User: The target is a bacterial 2Fe-2S ferredoxin-type domain-containing protein: MAEVTLTLDGKERVITVGSETILEAAIKAGVEAPFSCRSAICSTCMAKLEEGTVKMDMNHVLTDEELADGYIVTCQSHPTSDKVRINYDF

The starting antibody Fv, with heavy (HC) and light (LC) chains each numbered sequentially, is: VH: EVKLVESGGGLVKPGGSLKLSCAASGFDIRYYIISWVRQTADKRLEWVASIGFFGGTEYSGSVKGRFTISRDIARNILYLQMSSLRSEDTAMYYCARVKHASIAFDHWGQGTLVTVSS VL: DVVVTQTPLSLPVSLGDQASISCRSSEVIELINGVYYLEWYLQKPGQSPKLLIYKASRRFPGVPDRFSGSGSGTDFTLKISRVEAEDLGVYYCFDESPSTHKFGGGTKLEIK

Predicted structure:
Amino acid sequence: MAEVTLTLDGKERVITVGSETILEAAIKAGVEAPFSCRSAICSTCMAKLEEGTVKMDMNHVLTDEELADGYIVTCQSHPTSDKVRINYDF
Amino acid sequence: EVKLVESGGGLVKPGGSLKLSCAASGFDIRYYIISWVRQTADKRLEWVASIGFFGGTEYSGSVKGRFTISRDIARNILYLQMSSLRSEDTAMYYCARVKHASIAFDHWGQGTLVTVSS
Amino acid sequence: DVVVTQTPLSLPVSLGDQASISCRSSEVIELINGVYYLEWYLQKPGQSPKLLIYKASRRFPGVPDRFSGSGSGTDFTLKISRVEAEDLGVYYCFDESPSTHKFGGGTKLEIK
């Protein structure tokens, strides 16, 4: 289980993430988080990784440059560190 | 400071073509959904097209097949290529940024006027 | 096609009045993870639209607390508790739902 701090709509919230994706855990915790892509424009679940590390189930959507800039796709992301901080308000 | 500046509007005959530009500053257009929204003389607003972070595009039914949204990431410019123009395409064209997570137009340019008239 | 209708088309008020503007969609607005992606914008004369409300009820930063949004399903409302001169202009609702992207027709808030 990992502790994920997320910023959304100017507020911080701490959630616990098990084996599910960060987005799935956020939705279960009642966070009004962005959802996975619902149209041809597929970027709504993206966040900036500020602390910790994640593994993405599938990473053919972000370039090496975008990953180096700290972007993750939370509908694909699982924490790999005990504490993670992400920011949806970029 | 986030800023959007549209240009390229003008008078064009029906069936003609025109290319609009939207110069962005204060943010990197790569990481945002950016849209064209138009306002006709009766003040109605209509969403026209959007382009997203991964380059995916979406168009209103009224313009699909005639308009192409694109961008130049290196220059931070959004474009709208308009073809087969009709009188009903006459409008003020705005470029608008979608704030991530909020999913709402948080910044708009001043607009550029397109007039389609014989 | 989805049609988004605003009423009234024109709303004459005195300063200090309460104002209420309705936005109605011909189809139920999609509820995504408990959220309606319904927005309200104000366009003052000679200006571009400015965001007031997003996610149906959240005020955008800097928007005065006299503005409130509410609603569900097909019917949404913007309320202004005490109209000020700076509030005059045309109000638009927008259904941001992925399959919709439609503005209401606008409501002009003007002095009696």
């Amino acid at each position: 289980m990992a502790e994920v701090t997320l910023t959304l709509d100017g507020k911080e919230r701490v959630i616990t993430v098990g084996s599910e994706t960060i987005l799935e855990a956020a939705i279960k915790a009642g966070v009004e988080a962005p959802f996975s892509c619902r149209s041809a424009i597929c970027s709504t679940c993206m966040a900036k990784l500020e602390e910790g590390t994640v593994k993405m189930d599938m990473n053919h959507v972000l370039t090496d440059e975008e990953l180096a800039d700290g972007y993750i796709v939370t509908c694909q992301s699982h924490p790999t560190s005990d504490k993670v901080r992400i920011n949806y308000d970029f | 400071e986030v800023k959007l500046v549209e240009s390229g509007g003008g008078l064009v005959k029906p069936g003609g073509s025109l290319k609009l530009s939207c110069a962005a500053s204060g943010f990197d257009i790569r990481y945002y959904i950016i849209s064209w929204v138009r306002q006709t003389a009766d003040k109605r607003l209509e969403w026209v097209a959007s382009i997203g972070f991964f380059g995916g595009t979406e168009y209103s039914g009224s313009v699909k097949g005639r308009f192409t949204i694109s961008r130049d990431i290196a220059r931070n410019i959004l474009y709208l290529q308009m073809s087969s123009l009709r009188s009903e395409d006459t409008a003020m064209y705005y470029c608008a940024r979608v704030k991530h997570a909020s999913i709402a137009f948080d910044h708009w340019g001043q607009g550029t006027l397109v007039t389609v008239s014989s | 096609d989805v049609v988004v209708t605003q009423t009234p088309l024109s709303l004459p008020v005195s300063l200090g009045d309460q104002a209420s503007i309705s936005c109605r969609s011909s189809e139920v607005i999609e509820l995504i993870n408990g959220v309606y992606y319904l927005e309200w914008y104000l366009q003052k004369p000679g200006q571009s639209p400015k965001l007031l409300i997003y996610k149906a009820s959240r005020r955008f930063p800097g928007v005065p607390d006299r503005f409130s949004g509410s609603g569900s399903g097909t019917d949404f409302t913007l309320k202004i508790s005490r109209v000020e001169a700076e509030d005059l202009g045309v109000y638009y609702c927008f259904d941001e739902s992925p399959s919709t992207h439609k503005f209401g027709g606008g409501t002009k808030l003007e002095i009696k």

Advisor: Every structure and outcome here comes from a computational prediction, with nothing measured in a lab.

User: What do HC I51->Y and HC F53->Y do?

Advisor: Computed binding goes down sharply, so the start remains the baseline. HC F53 rests against target S43, M46, L62 and E66, while HC I51 has no lasting contact. The variant cannot be placed reliably, leaving each tyrosine's role unknown.

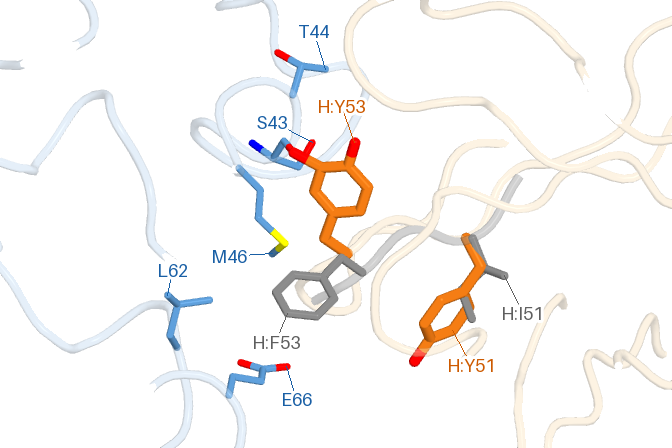
HC F53->Y and I51->Y, with old side chains gray, new ones orange, and target residues including S43, M46 and E66 blue. These views use one predicted model apiece and draw its polar contacts as dashes; the text follows the consensus of the predictions, so the two can differ.

User: What about HC Y31->R, HC Y32->L and LC Y37->H?

Advisor: The modelled interaction gets weaker. In the baseline, HC Y31 lies against target E66 and Y71 and hydrogen-bonds to D69, HC Y32 meets target F90, and LC Y37 grazes target A33 and F35. Lost aromatic packing may matter, but the new arrangement is uncertain.

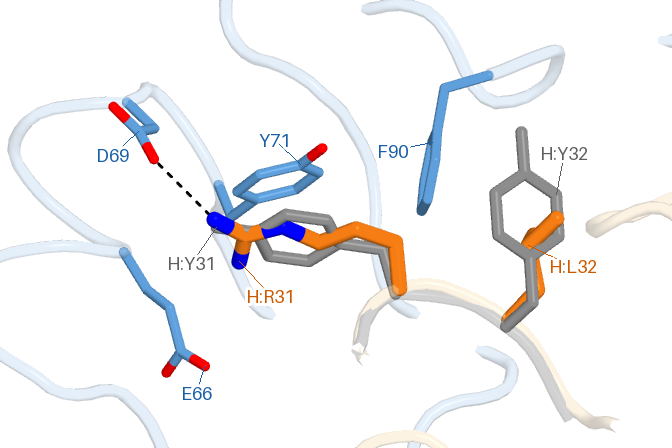
HC Y31->R and Y32->L with target E66, D69, Y71 and F90.

User: And HC Y31->M, HC I103->F and LC R58->K?

Advisor: Computed binding goes up, and all three mutations are kept. HC M31 retains target E66 and Y71, exchanging the D69 hydrogen bond for contact with M46. HC F103 reaches target P34 and T44, where isoleucine had no stable partner. LC K58 touches target D9 but loses the salt bridges to D9 and E32. Meanwhile, HC R30 trades its salt bridge to target E65 for a hydrogen bond to the V61 backbone. Added nonpolar packing plausibly outweighs the losses, though no single mutation can be credited.

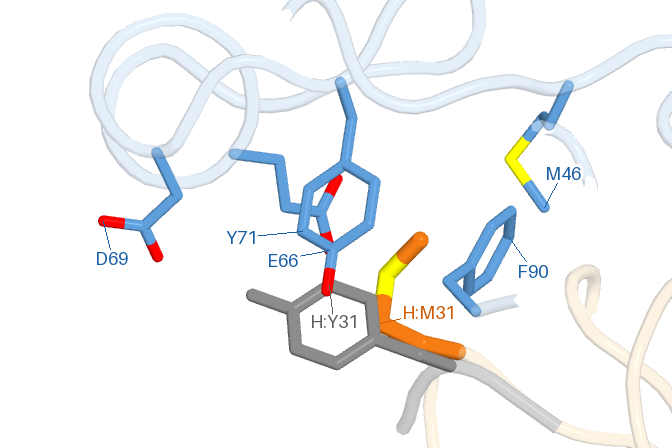
HC Y31->M with target M46, E66, D69 and Y71.

User: How do HC Y32->R, HC F54->Y and LC P98->I fare?

Advisor: They weaken the modelled interaction. HC R32 hydrogen-bonds to the backbone of target F90 in place of ring packing, and HC Y54 keeps target V61 but loses C42 and S43. LC I98 touches target R38, as proline does. Reduced packing may be the cost.

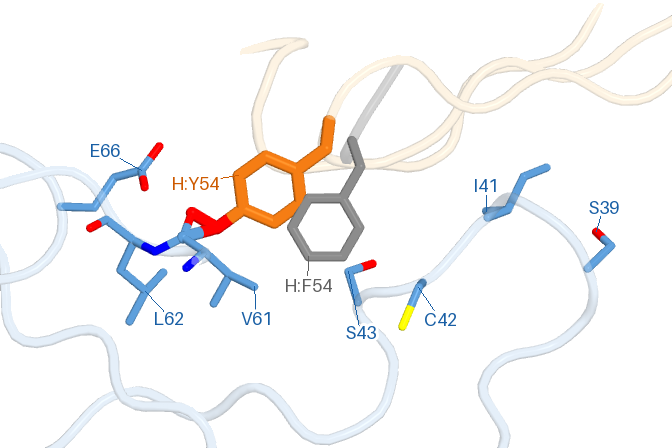
HC F54->Y with target C42, S43 and V61.

User: What happens with HC M31->W, HC A101->I and LC P98->Q?

Advisor: Computed binding falls steeply. The baseline has HC M31 against target M46, E66 and Y71, HC A101 against target Y88, and LC P98 against target R38. Larger replacements might crowd these sites, but no dependable structure emerges to show it.

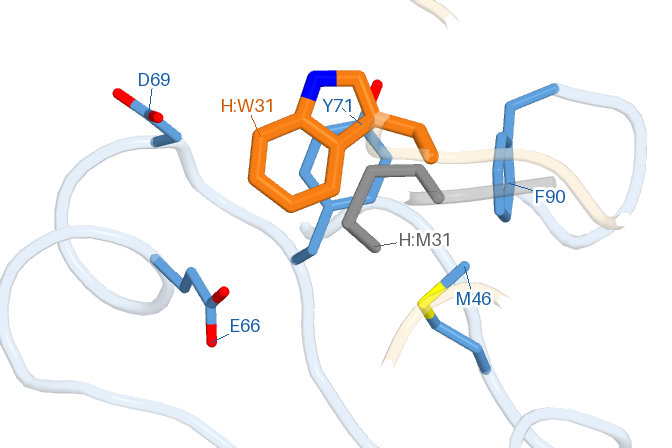
HC M31->W with target M46, E66 and Y71.

User: And HC M31->Q, HC F53->L and LC P98->K?

Advisor: The modelled interaction becomes much weaker, with no settled binding geometry. Glutamine is more polar than the methionine beside target M46, leucine removes a ring from target S43, M46, V61 and L62, and lysine could repel target R38. Any of these might contribute.

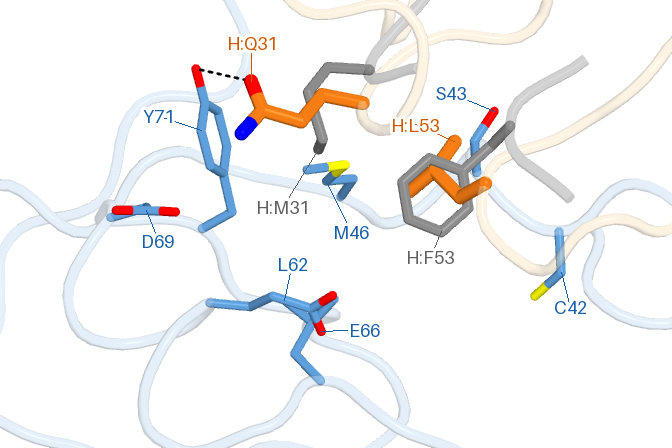
HC F53->L and M31->Q with target S43, M46, L62 and Y71.

User: What follows from HC F53->A, HC F54->N and LC Y54->V?

Advisor: Computed binding drops a long way. The mutations remove both rings covering the target patch around S43 and V61, plus the LC tyrosine that hydrogen-bonds to target D9. The resulting complex is too uncertain to reveal replacement contacts.

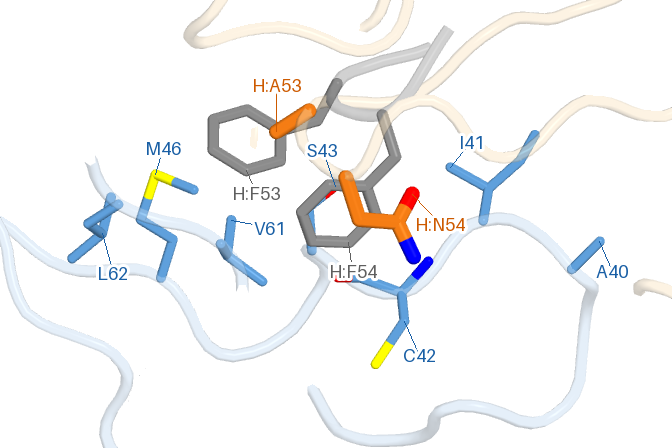
HC F53->A and F54->N with target C42, S43, M46 and V61.

User: How about HC H100->F with HC A101->H?

Advisor: The modelled interaction is far weaker, and the antibody has no clear placement. HC H100 nestles against target T44, M46 and F90 and hydrogen-bonds to the T44 and M46 backbone, which a phenyl ring cannot do. HC H101 may also crowd target Y88.

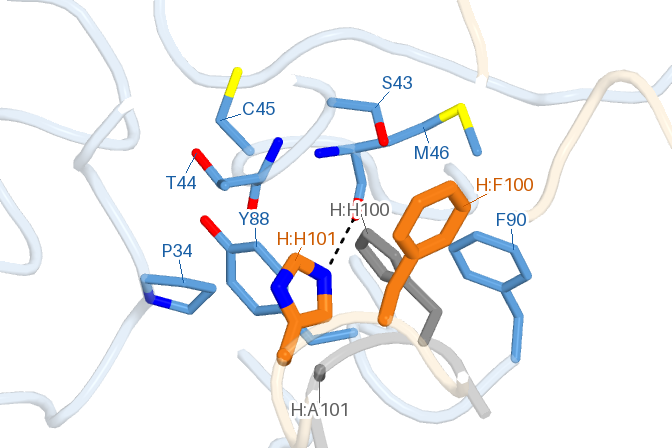
HC H100->F and A101->H with target T44, M46, Y88 and F90.

User: And HC H100->L with LC V35->I?

Advisor: Computed binding goes down. HC L100 touches target S43 and M46 but lacks histidine's backbone hydrogen bonds and its contact with target F90. LC I35 meets target E32 just as valine does, making the histidine's loss the likelier cause.

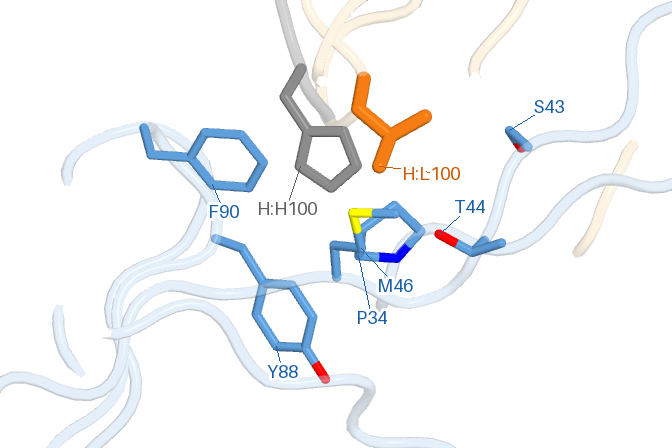
HC H100->L with target S43, T44, M46 and F90.

User: What comes of HC R30->N, HC F54->Q and LC V35->H?

Advisor: The modelled interaction weakens greatly. In the baseline, HC R30 bonds to the target V61 backbone and pairs with E66, HC F54 covers target C42, S43 and V61, and LC V35 touches target E32. Asparagine lacks arginine's reach and charge, a possible factor that the unreliable structure cannot confirm.

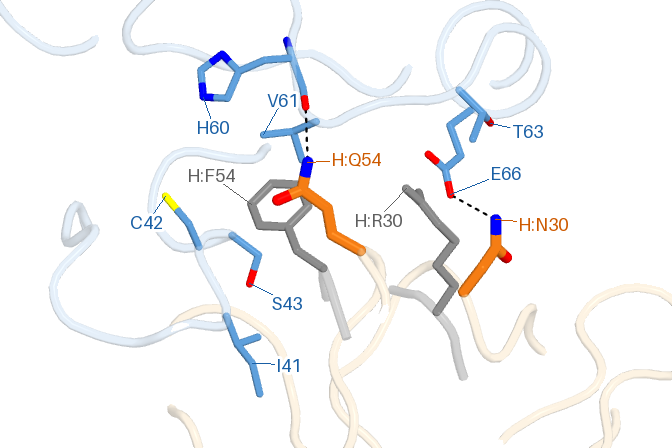
HC R30->N and F54->Q with target C42, S43, V61 and E66.

User: What about HC R30->H, HC F103->L and LC I32->P?

Advisor: Computed binding goes down heavily, and the new contacts are unresolved. Gone are the arginine paired with target E66 and the ring against target P34 and T44. LC I32 only brushes target S36, though proline could reshape its loop.

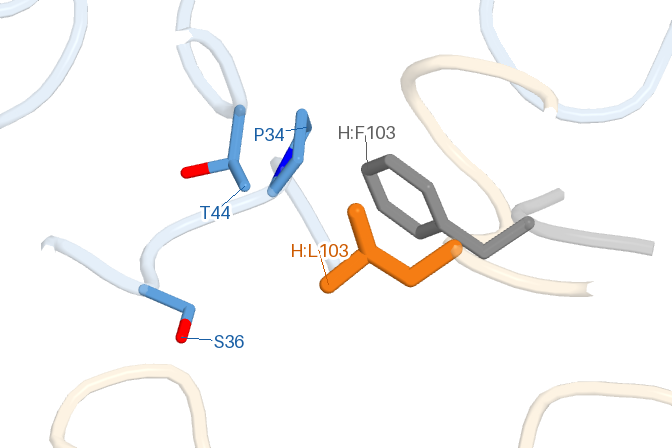
HC F103->L with target P34, S36 and T44.

User: How do HC F53->V and HC F54->A fare?

Advisor: The modelled interaction gets stronger, making this the new baseline. HC V53 keeps target S43 and M46 while releasing V61 and L62, and HC A54 only skims target I41 and V61. Both rings appear dispensable in this combination, but the contacts do not explain the gain.

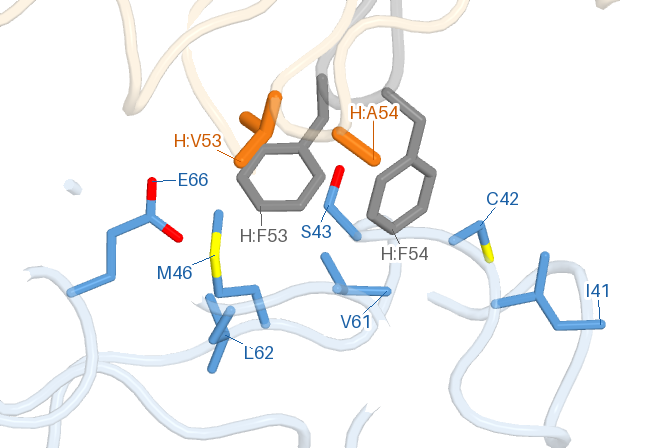
HC F53->V and F54->A with target I41, S43, M46 and V61.

User: And HC M31->R, HC H100->L and LC Y37->L?

Advisor: Computed binding falls sharply. HC R31 gains salt bridges to target E66 and D69 but leaves M46, and LC L37 gains target P34. HC L100 keeps only target M46 and loses its hydrogen bonds, and both it and HC Y32 part from target F90. The new charge pairs apparently cannot compensate.

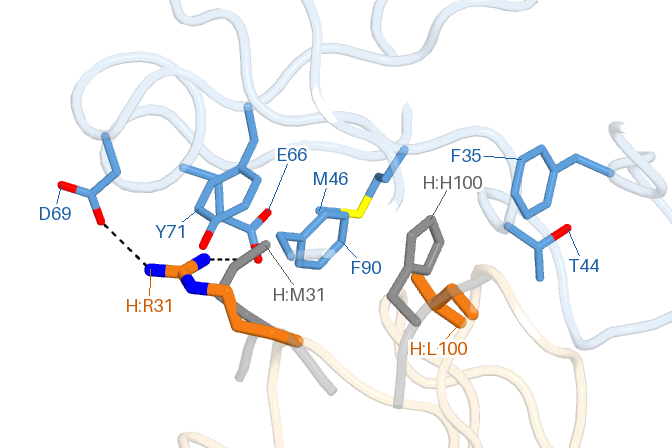
HC H100->L and M31->R with target M46, E66, D69 and F90.

User: What do HC M31->Y and LC Y54->N do?

Advisor: They make the modelled interaction much weaker, with no trustworthy geometry. Restoring the HC tyrosine may forfeit methionine's contact with target M46, while the short LC asparagine may be unable to hydrogen-bond to target D9.

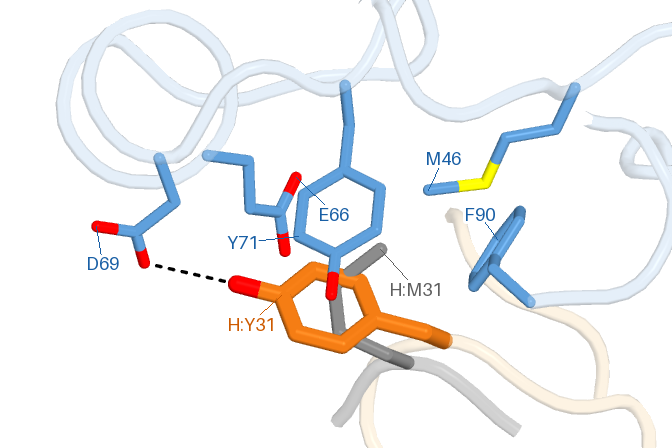
HC M31->Y with target M46, E66, D69 and Y71.

User: How about HC M31->V and HC F103->Y?

Advisor: Computed binding decreases. HC V31 keeps methionine's partners, but HC Y103 holds target T44 without P34, and HC A101 loses target Y88. The added hydroxyl may suit this spot poorly, although valine could also contribute.

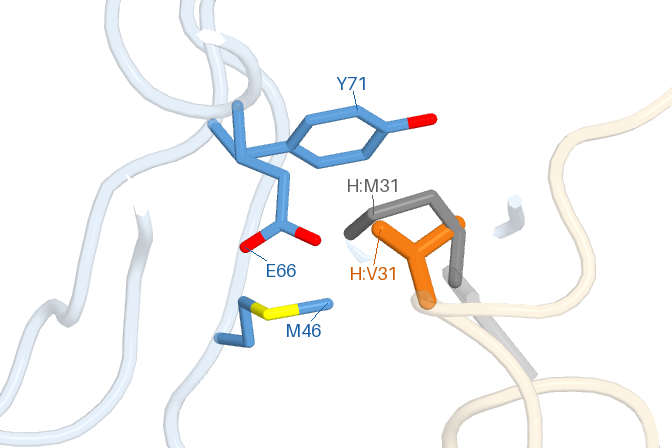
HC M31->V with target M46, E66 and Y71.

User: What happens with HC D28->N, HC G56->D and LC E96->H?

Advisor: Computed binding rises, and all three join the baseline. None of these positions holds a steady target contact before or after, so contacts offer no explanation. A lower net negative charge might help against an acidic target, but that is conjecture.

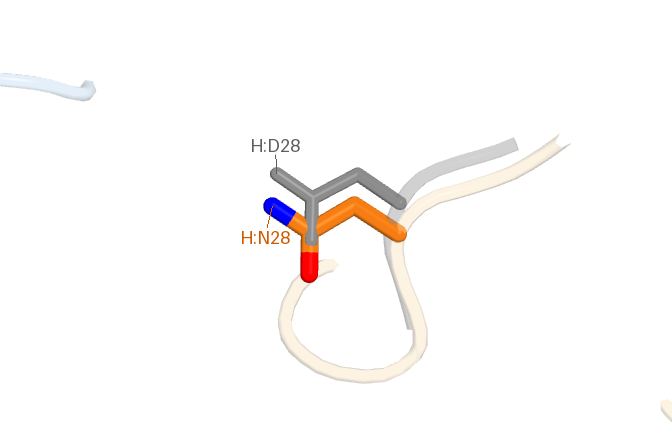
HC D28->N, with no target residue near enough to draw.

User: And HC R30->H with LC V35->K?

Advisor: The modelled interaction gets far weaker. LC K35 adds a salt bridge to target E32, while HC H30 has only a hydrogen bond to target E66, losing the salt bridge and the V61 backbone bond. The antibody shifts, HC V53 leaves target M46, and target F90 loses its HC Y32 packing and HC H100 backbone bond. That wider disruption probably outweighs the added pair.

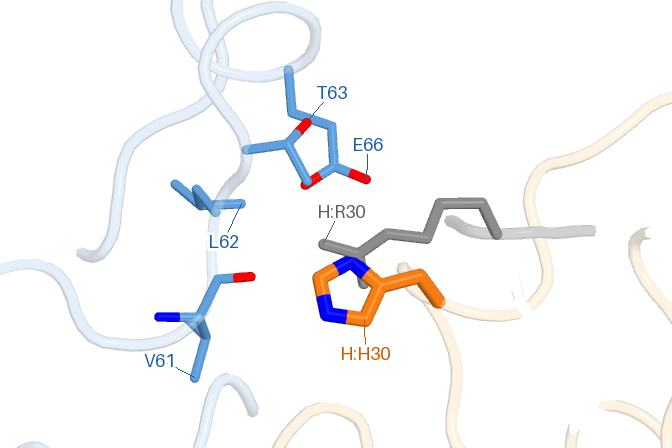
HC R30->H with target V61, T63 and E66.

User: What about HC Y32->L and HC V53->Y?

Advisor: Computed binding goes down, so the baseline stands. HC L32 still touches target F90, and HC Y53 adds packing and hydrogen bonds with target V61 and E66. However, HC R30 loses its bond to the target V61 backbone, as does LC N33 with target V31. The tyrosine may compete with the arginine for its partners.

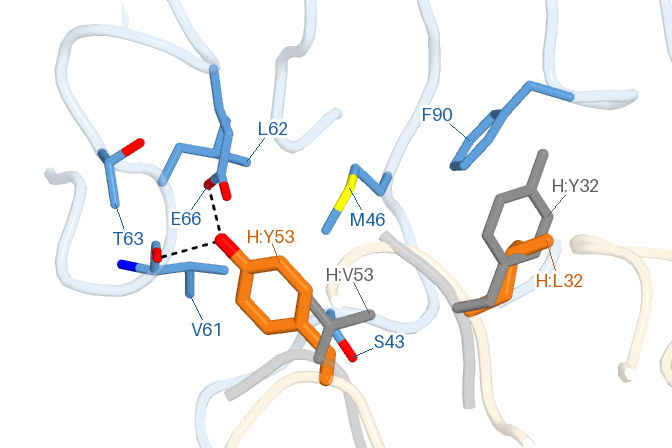
HC V53->Y and Y32->L with target M46, V61, E66 and F90.

User: Which design is best overall?

Advisor: The current baseline, whose computed binding is far above the start's. It carries HC D28->N, Y31->M, F53->V, F54->A, G56->D and I103->F, plus LC R58->K and E96->H.

Its sequence is: VH: EVKLVESGGGLVKPGGSLKLSCAASGFNIRMYIISWVRQTADKRLEWVASIGVAGDTEYSGSVKGRFTISRDIARNILYLQMSSLRSEDTAMYYCARVKHASFAFDHWGQGTLVTVSS VL: DVVVTQTPLSLPVSLGDQASISCRSSEVIELINGVYYLEWYLQKPGQSPKLLIYKASKRFPGVPDRFSGSGSGTDFTLKISRVEAEDLGVYYCFDHSPSTHKFGGGTKLEIK

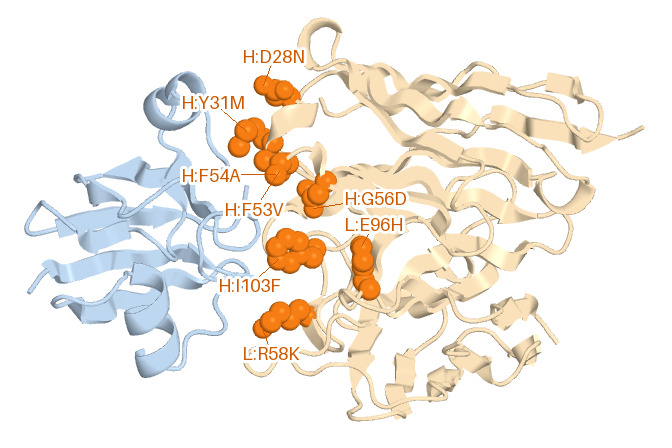
The final complex, with the target pale blue, the binder pale orange and mutated side chains as orange spheres.

User: What does this target want from a binder?

Advisor: The predictions favor nonpolar packing around target M46, supported by hydrogen bonds to the target's backbone. HC H100 supplies both, at target T44, M46 and F90. Around it they favor flexible, nonpolar HC M31, compact HC V53 paired with HC A54, small HC A101 against target Y88, and aromatic HC Y32 and HC F103 against target F90 and P34 respectively.

Among polar contacts, they favor long, positive HC R30 for target V61 and E66. The best design also keeps LC N33 bonded to the target V31 and A33 backbone, and LC Y54, K55 and K58 around target D9.

Variants replacing HC R30, HC Y32, HC H100, HC F103 or LC Y54 all lose computed binding, as do those replacing HC M31 with something polar or bulky. Because mutations come in groups, these preferences are inferences. The predictions also argue against adding salt bridges or hydrogen bonds at the expense of existing packing and backbone contacts.